# Fitting a minibinder to an ABC transporter subunit

The target is the ATP-binding protein of a putative ABC transporter, or possibly one domain of it.

Target sequence: MLHITNLSKSYGHRKIIDNVTFSIPSAGIFVVRGDNGHGKTTLFKCLAGLERFNGNVRWLDTDPDGQIAAAFDDSEVHGRLTGLQNLSILLDISPKEVSAVPVVKQFISDDLLRRRSSSYSLGQRRKLKLAAAFATARPCILLDEPASGLDAAGRRALRRSLESVAAKKCVIISDHEDSSYQDLVSSEFTIRQGKVHRQLNSKQESDE

The site combines a helical patch (Gln85, Ser88, Ile89, Leu90, Pro95) with loops carrying His78, Leu81, Ile93, the acids Glu76 and Asp92, and the basic Arg80, Arg116 and Arg138. The binder, 75 residues long, faces it mainly with helices 1 and 2.

Starting design: MDEEDIKFLKDLIKRLKKALNGEIKSKRAIRQLIKIVDMFIEEYKDDGNDDYPEEKFKELKKDAKELKEKIKKER

Co-folded model of the target and the binder:
């Protein structure tokens, strides 16, 4: 379980996250929604340890450092390195080991993996980051608007990958609209004016 | 090799100097930096430099290797 306690984040005098407390189960698909602003991305960067904040974040009873893998639009991809080399760095495994990870092939072809990532389109760079996130051994995955800019094949790969990890990993997705994976979502949260509110994700079952 | 390759290698050298000066505290971050340097230098060798390679790139590559070895000795 991910525990967030009294988390606050400000930039100068602007309070972006205002003393939020909530918990997320250790397995399942969870969505954070909100207005177009920096609240969702700021929250995710705090959870990933990429921003300083007041308050506390715990993964189970331990420090979350090393327990969370994240895919952000602004995450560093080294353009002068190949896709395979970038994944090796992101996953902290050898290029040979990366080639053996099945989920990578769902997002990125072998031919593309051999090319320098500076030659990638924006969509291809997003697929590379998703491949890294889903290939992680870490128990928690943060995805910042992961469907944005994906073609139909990329959205199908995203859905299959979510299905494959939902019982084993905690996946937290920022998204501002309904998506093709909504039926997989265990719980929804809304961030608004620096506050986080839990919403019950009701899947209608007509009978017991 | 192009001008962006030279810029990237110069940035790696800057990061290696920061690591040597103790400005990078994380052992994992230093290990990743060394891995990036090794991967970038090895790929250039695989491109086969039968043509006249730029003297600047050879000089920067040597500098990067020397800084990397200094960091390894201090660990």
């Amino acid at each position: 379980m991910l525990h967030i306690t009294n988390l606050s984040k400000s930039y100068g005098h602007r309070k972006i996250i205002d003393n939020v407390t909530f918990s997320i189960p250790s397995a399942g698909i969870f969505v954070v929604r909100g207005d177009n602003g920096h609240g969702k991305t700021t929250l995710f960067k705090c959870l990933a340890g990429l921003e300083r904040f007041n308050g506390n974040v715990r993964w189970l009873d331990t420090d979350p450092d090393g327990q969370i893998a994240a895919a952000f639009d602004d995450s560093e991809v080294h353009g002068r390195l190949t896709g395979l080399q970038n994944l090796s760095i992101l996953l902290d495994i050898s290029p040979k080991e990366v080639s053996a990870v099945p989920v990578v092939k769902q997002f990125i072809s072998d031919d593309l993996l051999r090319r320098r990532s500076s030659s990638y389109s924006l969509g291809q760079r997003r697929k590379l980051k998703l491949a890294a996130a889903f290939a992680t051994a870490r128990p928690c995955i943060l995805l910042d608007e992961p469907a944005s800019g994906l073609d139909a094949a990329g959205r199908r790969a995203l859905r299959r990958s979510l299905e494959s990890v939902a019982a084993k990993k905690c996946v937290i997705i920022s998204d501002h609209e309904d998506s093709s994976y909504q039926d997989l979502v265990s719980s929804e949260f809304t961030i608004r004016q620096g506050k986080v509110h839990r919403q019950l994700n009701s899947k209608q079952e007509s009978d017991e | 090799m192009d001008e962006e390759d030279i810029k990237f290698l110069k940035d790696l050298i800057k990061r290696l100097k920061k690591a040597l000066n103790g400005e990078i505290k994380s052992k994992r971050a230093i290990r990743q930096l060394i891995k990036i340097v090794d991967m970038f230098i090895e790929e250039y060798k695989d491109d086969g430099n039968d043509d006249y390679p730029e003297e600047k790139f050879k000089e920067l590559k040597k500098d990067a290797k020397e800084l990397k070895e200094k960091i390894k000795k201090e660990r």

All structures and outcomes here are model predictions, not experimental measurements. Each candidate adds substitutions to the template, the best design so far, and is compared with it.

## Helix 2 and its neighbors

The first candidate combines I36H, M39L and F40W on helix 2, and computed binding holds level. Binder His36 adds a hydrogen bond to target His78, but Leu39 gives up methionine's contacts with target Gln85 and Pro95, and Trp40 loses target Leu81. The binder shifts, perhaps balancing gains against losses, and the starting design remains the template.

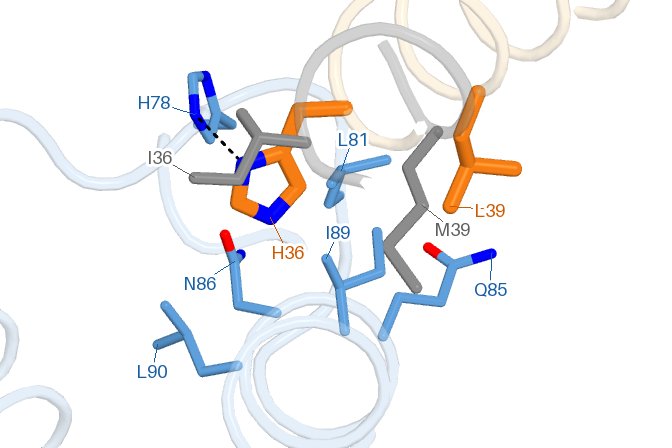
M39L and I36H near target His78, Leu81 and Ile89, with the old binder overlaid on the new pose; old side chains are gray, new ones orange and target residues blue. Only one of the repeated predictions is pictured each time, with dashes for its possible hydrogen bonds; only those that persist from model to model count as bonds in the text.

With F8Y on helix 1, plus Q32R and E43R, computed binding is again about the same. Binder Tyr8 keeps phenylalanine's contacts and hydrogen-bonds to target His78. Both new arginines, however, face like charges, at target Arg138 and Arg116, which may cancel any benefit.

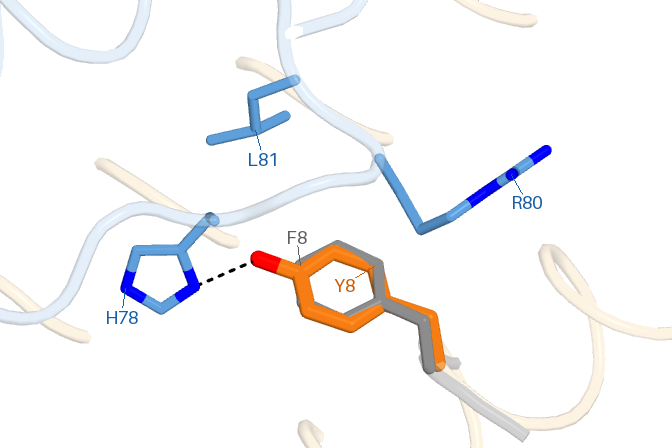
F8Y beside target His78, Arg80 and Leu81.

M39F, F40I and E43R also leave computed binding steady. The binder settles differently, with its Phe39 against target Leu81 and Ile89 but away from Gln85 and Pro95. The smaller Ile40 loses target Arg80, and Arg43 again approaches target Arg116.

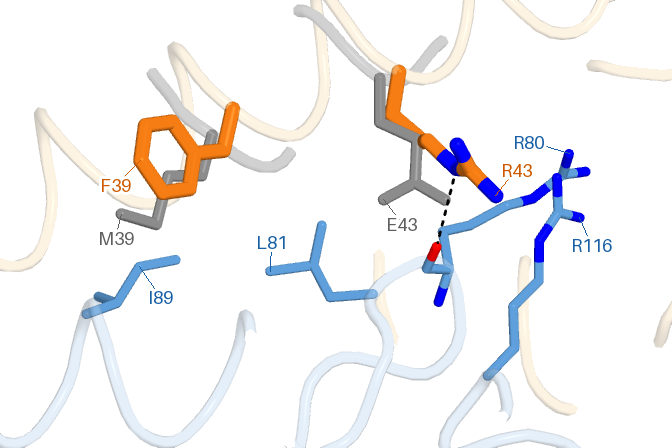
M39F and E43R, poses overlaid, with target Leu81, Ile89 and Arg116.

Computed binding goes down with D5W, M39F and E43I. Here binder Phe39 spreads across the helical patch, while Ile43 only grazes the target. On helix 1, Trp5 rests against target Arg80 but cannot replace aspartate's salt bridges to Arg80 and Arg116, a plausible source of the drop.

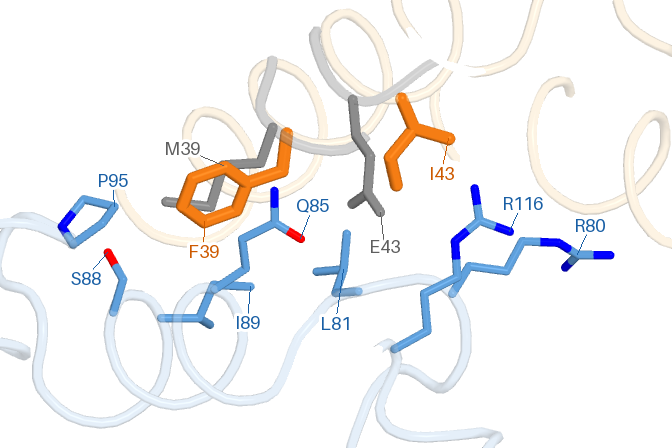
M39F and E43I with target Leu81, Gln85, Ile89, Pro95 and Arg116.

Pairing M39N with E43M makes no real difference to computed binding. The short, polar Asn39 keeps a backbone hydrogen bond to target Gln85 but loses Ile89 and Pro95. Binder Met43 finds target Leu81 and Arg116, possibly compensating.

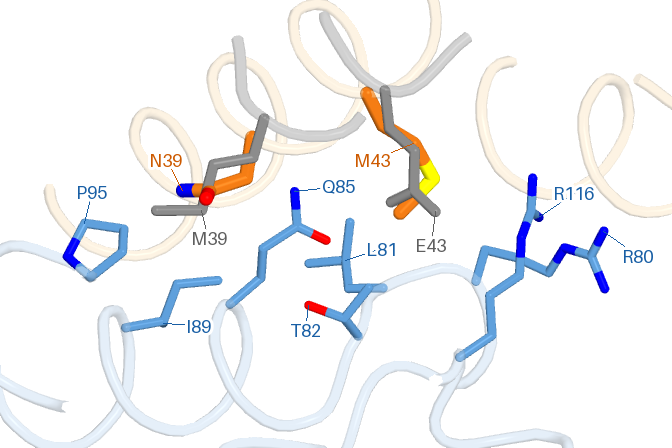
M39N and E43M near target Leu81, Gln85 and Arg116.

## Polar contacts around the rim

D2P, F40L and E43Q give essentially unchanged computed binding. Proline removes the binder's N-terminal salt bridge to target Arg80, while Gln43 hydrogen-bonds to that arginine's backbone. Leu40 keeps phenylalanine's partners and adds target His78 as the binder repositions.

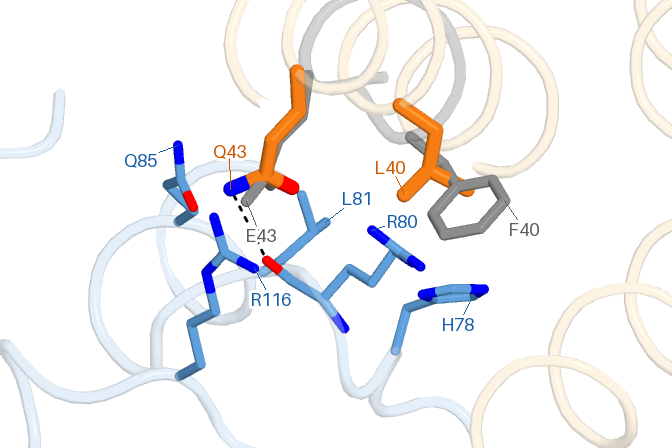
F40L and E43Q, poses overlaid, with target His78, Arg80 and Leu81.

Computed binding stays flat for D2N, K35R and E43D. Binder Asn2 loses target Arg80, but Asp43 pairs with both Arg80 and Arg116. Arg35 swaps lysine's hydrogen bonds to the backbone of target Ser88 and Ile93 for a salt bridge with Asp92. In this altered pose, the new charge pairs seem merely to replace lost interactions.

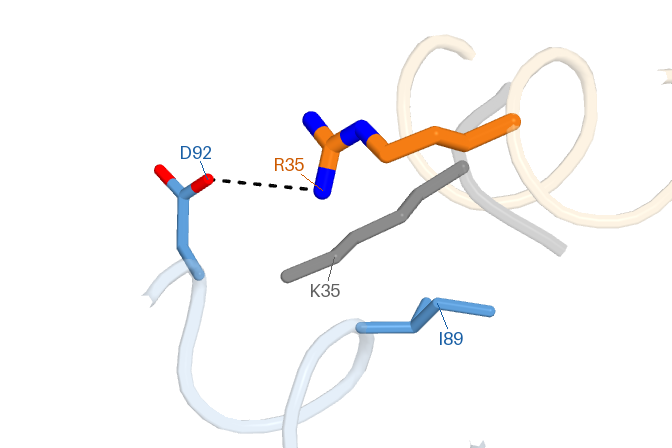
K35R, poses overlaid, beside target Ile89 and Asp92.

R15Q with E43G has little effect on computed binding. The binder's helix 1 loses its salt bridge to target Glu76, and glycine removes a faint contact with Gln85. Neither interaction appears essential, and the template is still the starting design.

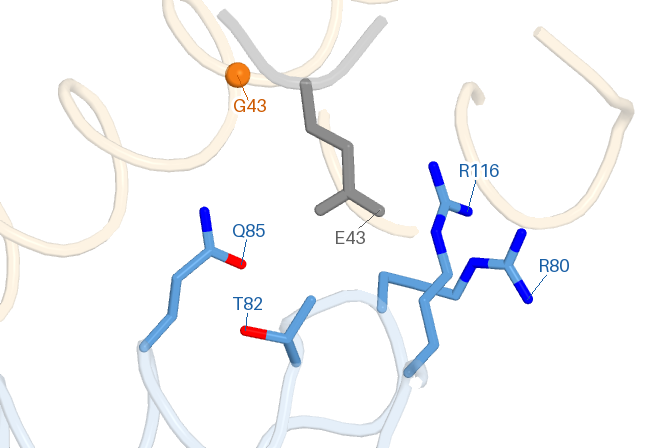
E43G near target Arg80, Gln85 and Arg116.

## The surface around target Ile89

The next candidate carries K35M and M39F, and computed binding goes up. Binder Met35 trades lysine's hydrogen bonds for nonpolar contact with target Ile89. Phe39 covers target Gln85, Ile89 and Pro95, as methionine did, and adds Ser88. Binder Arg28 also gains a hydrogen bond to the backbone of target Leu90.

Burying this patch under two hydrophobic side chains is a likely explanation. Earlier candidates with M39F showed no gain, so the combination may matter. Both substitutions enter the template.

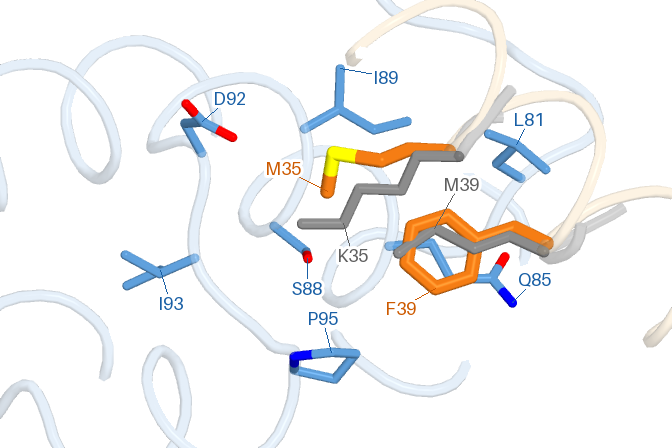
M39F and K35M against target Gln85, Ser88, Ile89 and Pro95.

I36A together with F39N sends computed binding down. Binder Ala36 retains target His78 but no longer reaches Leu81 or Ile89, and Asn39 abandons Ser88, Ile89 and Pro95. Shrinking both side chains probably leaves too much of the patch uncovered, so the template stands.

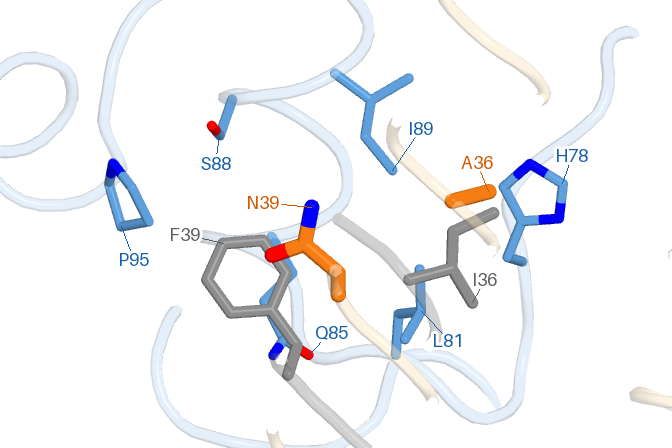
F39N and I36A with target His78, Leu81, Ile89 and Pro95.

When I36A comes with Y44F and K65R, computed binding rises. Ala36 again touches only target His78, and binder Phe8 again reaches Leu81, but this time Phe39 is still present. In a binder loop, Phe44 loses tyrosine's hydrogen bond to target Arg116, while helix 3's Arg65 has no lasting target contact.

These contacts do not readily explain the gain, although the comparison points to F39N in the preceding drop. All three substitutions join the template.

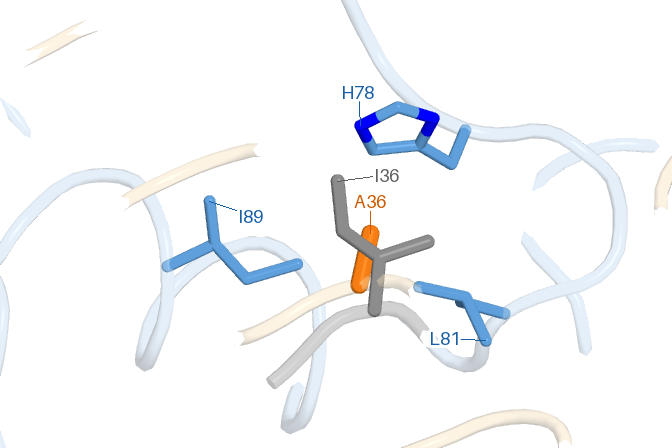
I36A near target His78, Leu81 and Ile89.

## Outside the contact surface

Computed binding is unmoved by N21R, N49S and K73A. These binder positions, in helix 1, a loop and helix 3, make no consistent target contact before or after, which fits the outcome. None is retained.

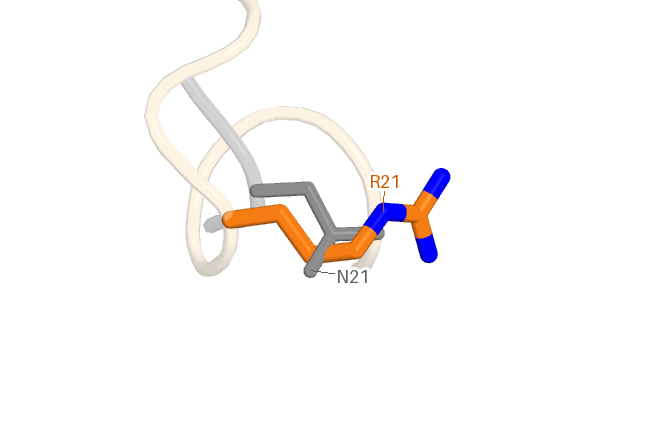
N21R, with no target residue close enough to draw.

## Across the two contact helices

F8W, M35A and A36L bring computed binding sharply down. The bulkier Trp8 keeps target His78 but loses Arg80 and Leu81. Ala35 still touches target Ile89 but not Asp92, and Leu36 moves from target His78 to Ile89. The binder shifts and its Asp5 loses target Arg116, suggesting that the redistributed bulk fits poorly.

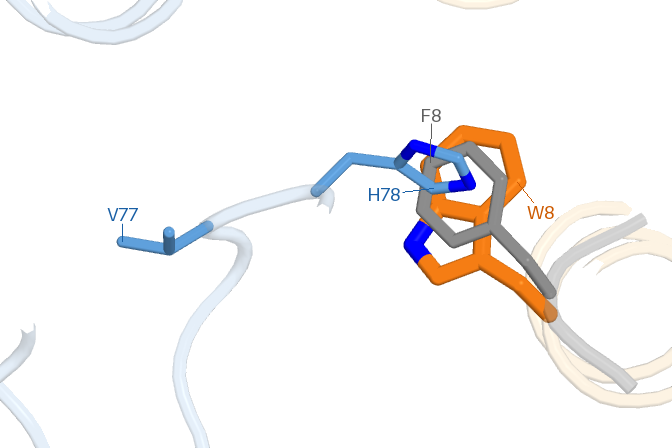
F8W, poses overlaid, beside target Val77 and His78.

With R15P, R28Y and E43M, computed binding falls a long way. Binder Tyr28 lies against target Asp65, Gly66 and Arg138 but loses arginine's hydrogen bond to the Leu90 backbone. Met43 makes only glancing contacts. Pro15 forfeits the bridge to target Glu76, but glutamine did so without apparent cost, so proline's tendency to disrupt helices is a likelier culprit.

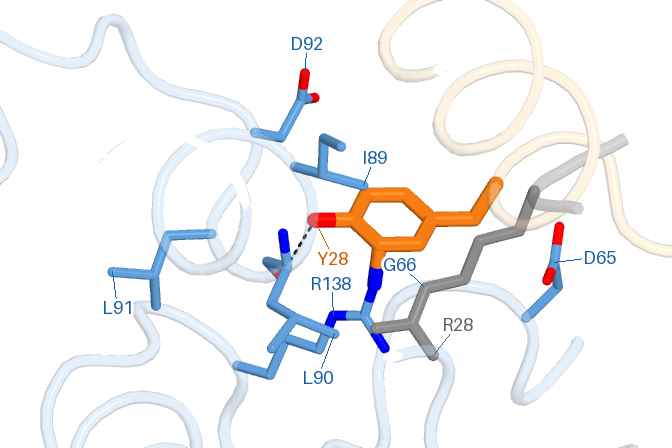
R28Y among target Asp65, Gly66, Leu90 and Arg138.

A steep drop in computed binding follows F8D, E43H and F44D. Binder Asp8 hydrogen-bonds to the backbone of target Gly79, but it sacrifices the ring's contacts with His78, Arg80 and Leu81 and puts a negative charge near Glu76. His43 still just brushes target Gln85, Asp44 loses touch, and the binder moves. Lost packing and charge repulsion may both contribute.

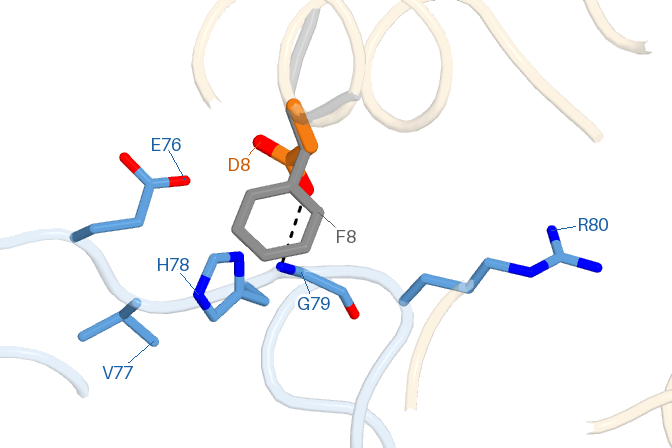
F8D, poses overlaid, near target Glu76, His78, Gly79 and Arg80.

D5W with R31Y also takes computed binding far down. Binder Trp5 again replaces the salt bridges to target Arg80 and Arg116 with simple contact against Arg80. On helix 2, Tyr31 loses arginine's bridge to target Asp92. Removing charge pairs on both helices may explain why the binder slips into another pose.

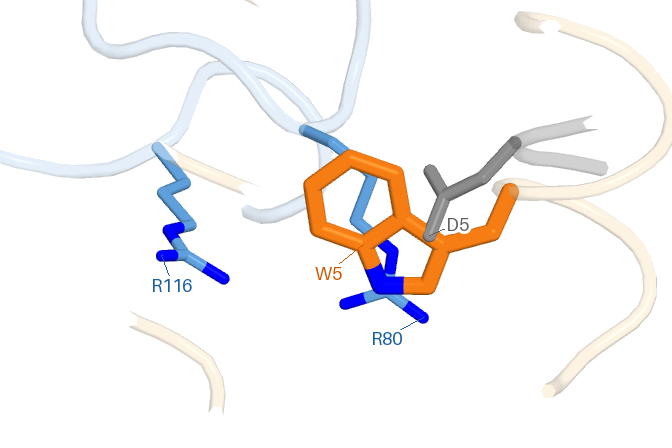
D5W, poses overlaid, beside target Arg80 and Arg116.

## What this target wants

The best design carries K35M, I36A, M39F, Y44F and K65R. Its computed binding is far above the starting design's, and its interface is predicted with confidence.

Final design: MDEEDIKFLKDLIKRLKKALNGEIKSKRAIRQLIMAVDFFIEEFKDDGNDDYPEEKFKELKKDARELKEKIKKER

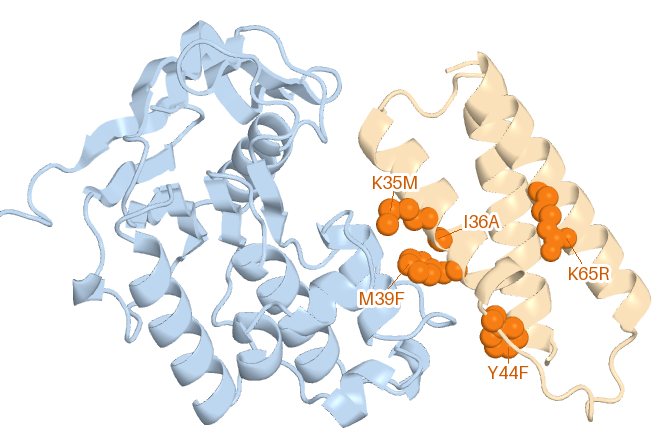
The final complex, with the target pale blue, the binder pale orange and side chains that differ from the start shown as orange spheres.

The predictions favor a hydrophobic center on helix 2: binder Met35 against target Ile89, and Phe39 spanning Leu81, Gln85, Ser88, Ile89 and Pro95. Position 36 can be as small as alanine when Phe39 is present. Binder Phe8 and Phe40 cover the loop around target Arg80 and Leu81; in the starting design, tyrosine is tolerated at 8 and several hydrophobic residues at 40.

Around that center, they favor binder Asp5 facing target Arg80 and Arg116, Arg31 facing Asp92, and Arg28 reaching the Leu90 backbone. Binder positions 2 and 43 appear more forgiving.

The changes to avoid are tryptophan at 5, tryptophan or aspartate at 8, proline within helix 1, tyrosine at 28 or 31, and trading Phe39 for a small polar residue. Because substitutions arrive in groups, each of these preferences remains an inference.